Swapping side chains on a minibinder for creatininase

The target is creatininase from Bacillales.

Target sequence: MRVTYSIFEDTMSDMSWTEIQASIDKGAIVLLPSGVIEQQGPHIATGSDIYVSHLICRKIRNELRNNNRECLIAPPFYWGINHVTGGFPGSFTSRKETVIHVLFDIFASLKQWGVKQVFLVDIHGDSVNGEALYEAITAARTELGLDARSLISHWIAEDLGIDQENDNFLIFDVDLVLEDLYAPEYLDVHAGESCTAMMNKFFPELVNVELVRELESTNLSHEDFKKWLTGGEVAKSITPYGYFGAPADYGKVDLTEINFVDSFSKFASIRLMDYLK

Starting binder: NEMLQAVARAIIRFLERSLASGKYSPEDEAVMRENLAEAKAHLANIKSPSPTLSLKESIRAVSELLRRIRKRIIR

Predicted structure:
Amino acid sequence: MRVTYSIFEDTMSDMSWTEIQASIDKGAIVLLPSGVIEQQGPHIATGSDIYVSHLICRKIRNELRNNNRECLIAPPFYWGINHVTGGFPGSFTSRKETVIHVLFDIFASLKQWGVKQVFLVDIHGDSVNGEALYEAITAARTELGLDARSLISHWIAEDLGIDQENDNFLIFDVDLVLEDLYAPEYLDVHAGESCTAMMNKFFPELVNVELVRELESTNLSHEDFKKWLTGGEVAKSITPYGYFGAPADYGKVDLTEINFVDSFSKFASIRLMDYLK
Amino acid sequence: NEMLQAVARAIIRFLERSLASGKYSPEDEAVMRENLAEAKAHLANIKSPSPTLSLKESIRAVSELLRRIRKRIIR
């Protein structure tokens, strides 16, 4: 029997309005899980990005609650932007303005209810998506007076060219990316051994491990990666099965003591608690 | 603090496996040995009852070590 995973677990969606109001009246901060529905090869469910962002928010909330901080998790926003993988069924995308307006409306609702502070968690590495998040957060801060910020690692901030002193972000150190736990023989870019290992650890029913054994390594170069970033039909022609890496090697990724999800959650929590002092 | 120790131990295991693999040039192995010594020093300091670096300083130091290791792996 397949285990049912819920992106609503531990969120406001599981609460009555009076429970939400009581938490807000106690000064709750809000975590907003954000991300996309994106193809992840033939072997991983398309919801992986948002299941991970949601799990990270649940782990951050647990850390805050263990330190007597009232914390709510908003229902996840999963309609973000997919530029590169848009040539595959299951890679939904949205216009940039649409994402900005929906996120702003979410922030406006939270503000209306008395929420003072909102922290967005989005692990999706699309630059256009990042711009939309940035603009929505800027608008929330300047037009609503809401303390809205993204929680991101310094690696993500560096990748996106974000100034370390930018007020739209809380940037935390210790940026344990999946590749740091494994030295791939070839590039591991999308739905490869590291992503497969992480999803198999936390959401095993969303990974087809029998199929994974049959998936050949793509053995693609940095030059292929540059072309792949064009997206659409070009990306599809380079990775016709939707993955860029060696999924069958997921067992080689060392998850013995630490992994991306736990590392992100813990170090983001430390940064957030320091901010909230 | 326990999570930062876990990160440092993961770095140590990764570097030890890499050195044992025989896949890397002598120049790369020399850099890996330097990074391994640094990772072990950070772990020892984090575990110390009288650490010379604060938790914030240790987090930063381990993060910078990861960046150096990543730059070599991705290349």

Every structure and every effect on binding described here is a computer prediction, not a measurement.

What does Met3→Ala/Ala10→Val/Ile74→Leu do to the starting binder?

Result: The mutant is predicted to bind more tightly and becomes the reference, the design to build on and compare against. In the binder's first helix, Ala3 keeps methionine's contacts with target Lys266 and Phe267 but gives up Ile258 and Asp262, while nearby Ala6 settles against target Glu257 and Ile258. Positions 10 and 74 previously only grazed the target; now Val10 rests on its Leu176 and Glu257, and Leu74 on its Leu181. The swaps come together, so none earns the credit alone.

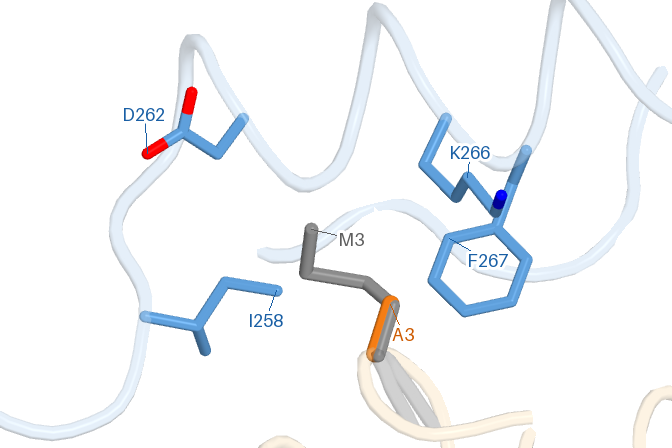
Met3→Ala, with the old side chain in gray, the new one in orange, and target Ile258, Asp262, Lys266 and Phe267 in blue. These views use one predicted model apiece and draw its polar contacts as dashes; the discussion ignores those that don't recur across predictions.

How does Ala6→Leu/Tyr24→Phe/Ser63→Tyr fare?

Result: It ranks far worse, and the binder cannot be placed reliably on the target. In the reference, binder Ser63 lies against target Asp173 and Val174 and hydrogen-bonds to the Asp173 backbone, while Tyr24, in a binder loop, only brushes target Ala183. Larger side chains may not fit where Ala6 and Ser63 sit, though the effects cannot be separated.

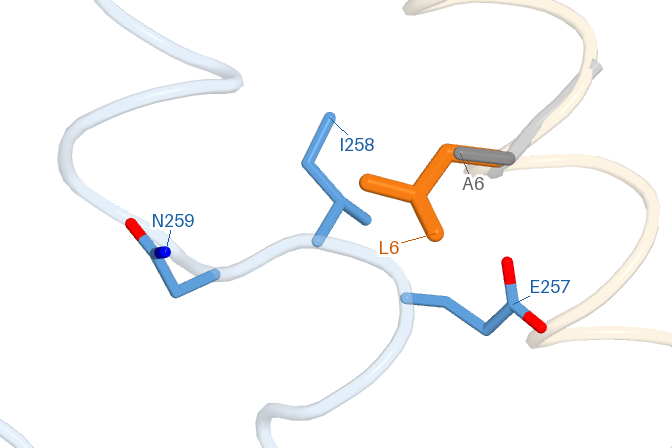
Ala6→Leu, overlaid on the reference pose, beside target Glu257, Ile258 and Asn259.

What about Lys56→Leu, in the binder's third helix?

Result: This swap is predicted to impair binding severely. Lys56 forms a salt bridge with target Asp274, whereas the uncharged leucine hardly reaches Asp274 or Ile270. Elsewhere, binder Ile59 gains contact with target Val174, and binder Val10 loses target Glu257. The missing charge pair is the likeliest cause.

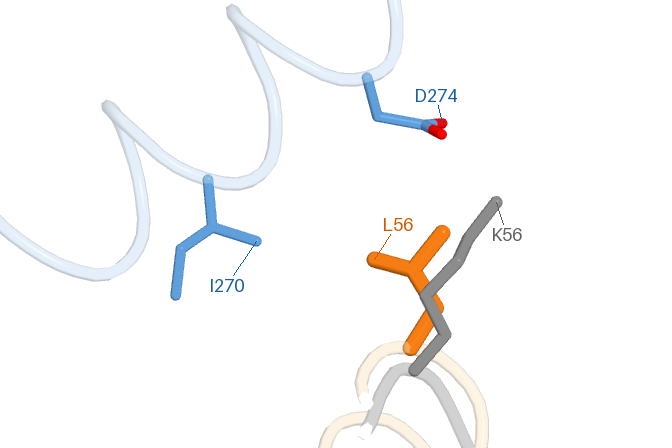
Lys56→Leu with target Ile270 and Asp274.

What happens with Arg67→Pro, further along that helix?

Result: Predicted binding is much weaker. Binder Arg67 hydrogen-bonds to target His154, leans on His154 and Trp155, and pairs with Glu158. Proline retains only Trp155, and binder Ser63 loses its hydrogen bond to the target backbone. Proline lacks the amide hydrogen a helix relies on, so it may also distort this stretch.

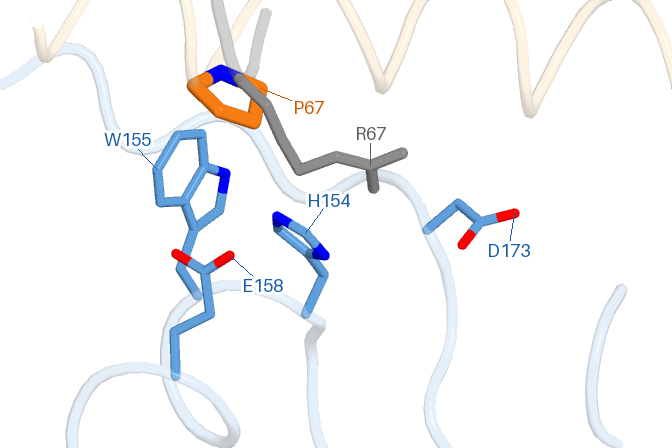
Arg67→Pro among target His154, Trp155, Glu158 and Asp173.

How does Val10→Trp compare?

Result: It ranks about the same, so the reference keeps Val10. The tryptophan holds on to target Leu176, trades Glu257 for Leu178 and Ile258, and hydrogen-bonds to the backbone of Asp254. There seems to be room for a large ring here, but the new contacts bring no clear advantage.

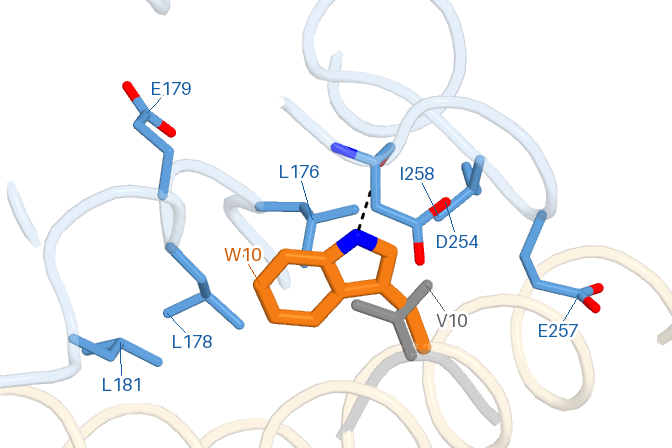
Val10→Trp with target residues including Leu176, Leu178, Asp254, Glu257 and Ile258.

What comes of Arg13→Lys/Ser54→Thr?

Result: The pair is predicted to improve binding, and both swaps enter the reference. Binder Lys13 preserves arginine's salt bridges to target Asp254 and Glu257 and adds a hydrogen bond to Thr256 in the same acidic loop. Binder position 54, in a loop, has no lasting contact with the target as either serine or threonine. The new hydrogen bond is a plausible explanation, but an indirect contribution from Thr54 cannot be excluded.

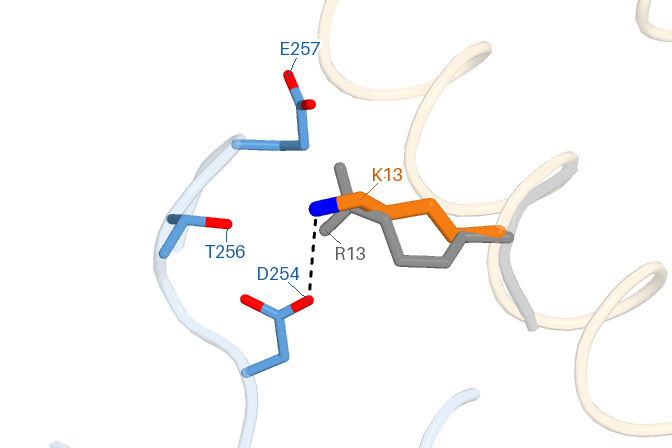
Arg13→Lys beside target Asp254, Thr256 and Glu257.

What is the effect of Val7→Glu, in the first helix?

Result: The mutant ranks far below the reference, with no dependable bound arrangement. Binder Val7 nestles among target Val174, Ile258 and Phe267, all hydrophobic. A glutamate there would probably have to shed water without an opposite charge to compensate.

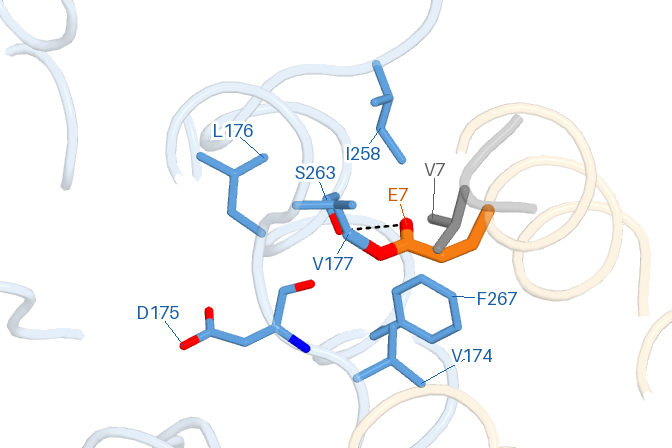
Val7→Glu with target residues including Val174, Leu176, Ile258 and Phe267.

Where does Asn1→Ile/Ala3→Gly land?

Result: It is predicted to bind far more weakly. Asn1, at the binder's tip, only skims target Lys266, and Ile1 finds no consistent partner. Gly3 reduces alanine's packing against target Lys266 and Phe267 to a glancing touch. Losing the methyl group may cost both contact and helix stability, though the swap at position 1 could share the blame.

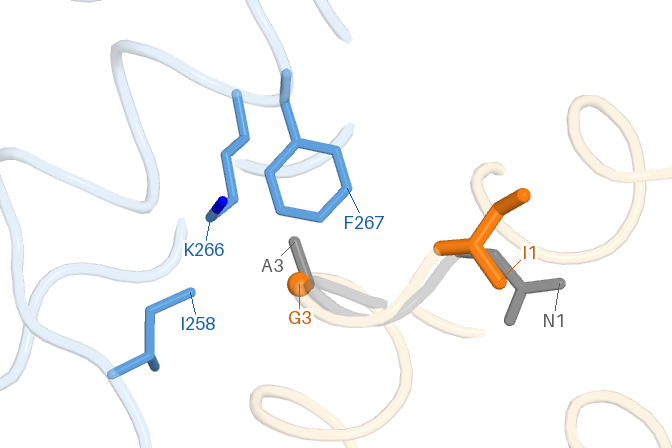
Ala3→Gly and Asn1→Ile with target Ile258, Lys266 and Phe267.

How does the binder respond to Leu4→Gln/Ser63→Met?

Result: It ranks much worse, and no convincing complex emerges. Binder Leu4 normally rests on target Phe267, a ring that polar glutamine should suit less well. Methionine at 63 adds bulk and removes the hydroxyl that can bond to the backbone of target Asp173. Either swap, or both, could be responsible.

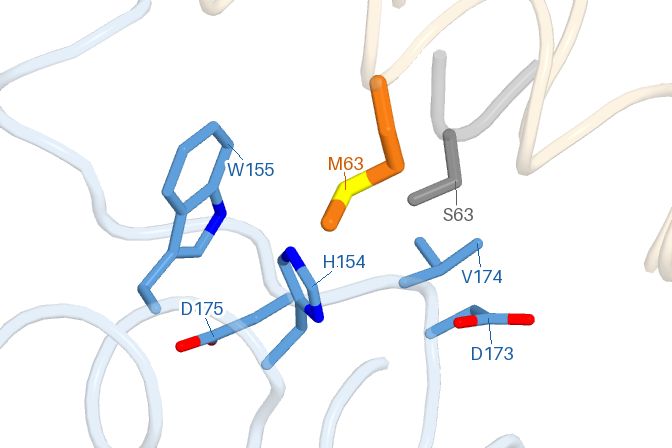
Ser63→Met, overlaid on the reference pose, with target His154, Trp155, Asp173, Val174 and Asp175.

And Leu4→Ile/Ile59→Leu?

Result: These swaps are predicted to impair binding greatly. Binder Ile4 still meets target Phe267, while Leu59 keeps Phe267 but exchanges Ile270 for Val174. The binder shifts on the target, and its Val7 loses touch with target Ile258. Since size and hydrophobicity are conserved, the surface around Phe267 appears sensitive to side-chain shape.

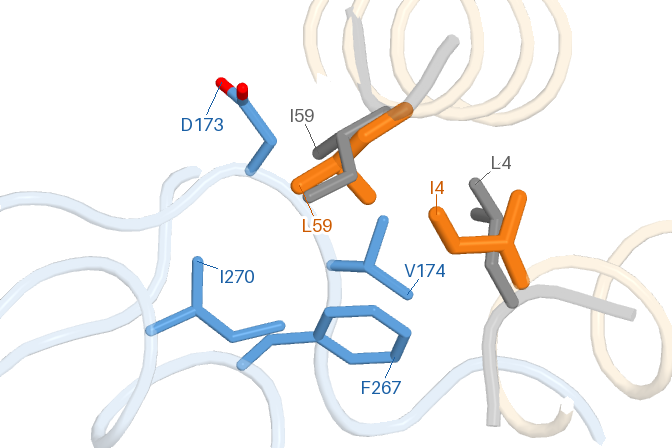
Ile59→Leu and Leu4→Ile with target Asp173, Val174, Phe267 and Ile270.

What follows from Ala3→Phe/Ser63→Asn?

Result: The mutant ranks far worse, and its position on the target is uncertain. Phenylalanine may be too bulky where binder Ala3 meets target Lys266 and Phe267, although the starting methionine was accommodated there. Asparagine is polar but longer than serine, and may not reproduce its fit against target Asp173 and Val174.

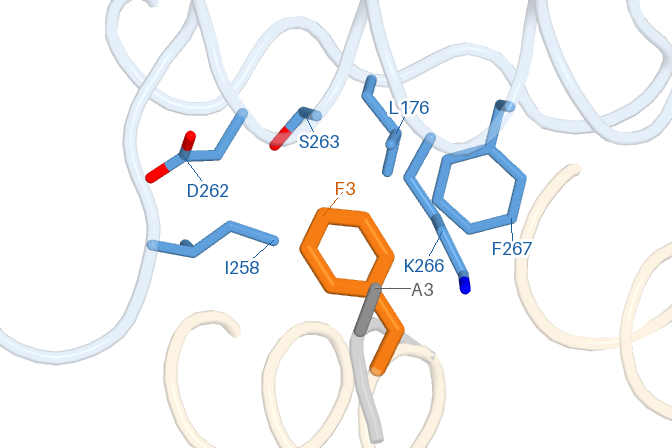
Ala3→Phe with target residues including Ile258, Asp262, Lys266 and Phe267.

What does Leu74→His do, near the binder's end?

Result: It ranks far behind the reference, with no trustworthy placement. In the current reference, binder Leu74 lies against target Asp180. The more polar histidine may pack less well or favor the helix less, but so modest a contact does not readily explain so large a drop.

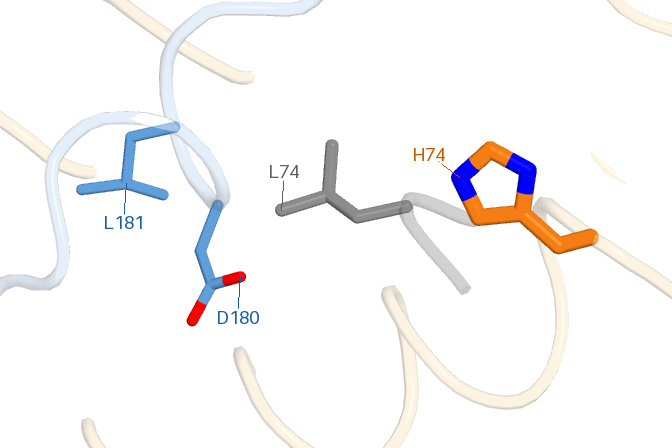
Leu74→His, overlaid on the reference pose, beside target Asp180 and Leu181.

How does Ala6→Ile turn out?

Result: Binding is predicted to be much weaker. Ile6 touches target Glu257 and Ile258 just as alanine does, but its binder neighbors suffer: Val7 loses target Ile258, Arg9 stops packing against target Glu257, and Lys13 loses its hydrogen bond to target Thr256. The larger side chain probably props the helix away from the target loop, which would also fit the earlier mutant containing Leu6.

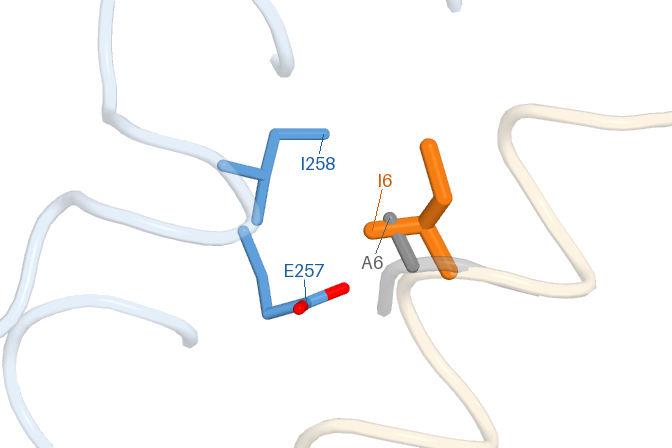
Ala6→Ile beside target Glu257 and Ile258.

What about Arg67→Met?

Result: This mutant is predicted to bind more tightly and becomes the reference. Before the swap, binder Arg67 touches and hydrogen-bonds to target His154, and its salt bridge is now with Asp173. Methionine gives up those polar bonds and lies across target His154, Trp155 and Glu158. Binder Lys71 gains contact with target Trp155 and a salt bridge to Glu158, and binder Ile59 gains target Asp173. A flexible, helix-friendly hydrophobic chain seems to suit these aromatic rings, suggesting that proline's trouble lay in its shape and backbone more than in the lost charge.

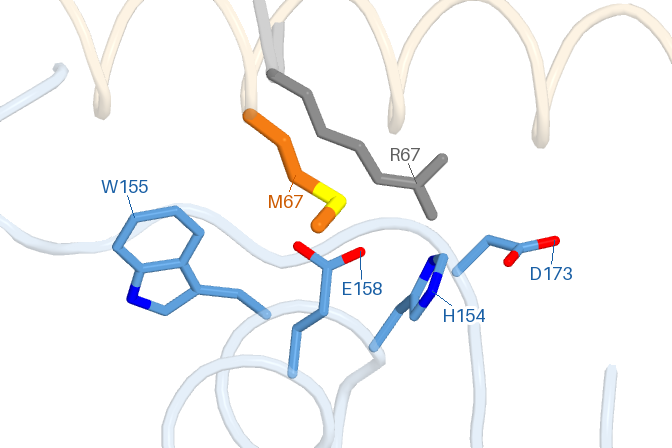
Arg67→Met among target His154, Trp155, Glu158 and Asp173.

The best design overall carries Met3→Ala/Ala10→Val/Arg13→Lys/Ser54→Thr/Arg67→Met/Ile74→Leu. It ranks far better than the start, and its interface is predicted with confidence.

Final binder: NEALQAVARVIIKFLERSLASGKYSPEDEAVMRENLAEAKAHLANIKSPSPTLTLKESIRAVSELLMRIRKRILR

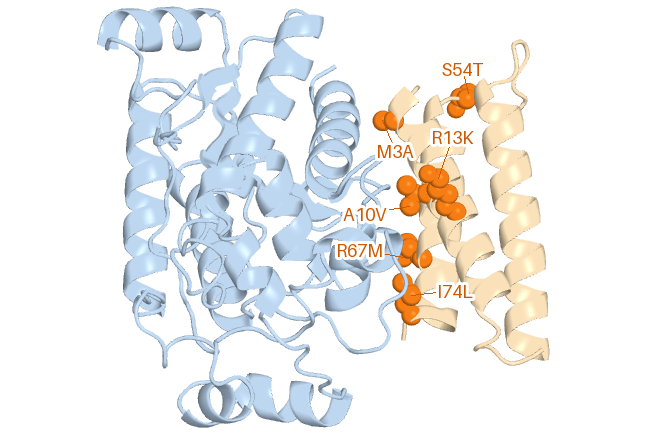
The final complex, with the target in pale blue, the binder in pale orange, and side chains that differ from the start as orange spheres.

For this target, the predictions favor a binder whose first and third helices closely fit the hydrophobic patch formed by target Val174, Ile258, Phe267 and Ile270. Binder Leu4, Val7 and Ile59 cover it; a negative charge at 7, or altered branching at 4 and 59 together, fares badly. Alanine is favored at 6, and position 10 accepts valine or tryptophan. Ala3 and Ser63 are worth keeping, although their unsuccessful replacements all came with other swaps.

Around that patch, the predictions favor positive side chains facing the target's acids: binder Arg9, Lys13 and Arg17 toward the loop bearing Asp254 and Glu257, Lys56 toward Asp274, Arg60 toward Asp173, Arg70 toward Asp175 and Asp180, and Lys71 toward Glu158. Beside target His154 and Trp155, however, methionine outranks arginine at binder position 67. The other changes to avoid in the binder are added bulk at 6, loss of the charge at 56, proline at 67 and histidine at 74.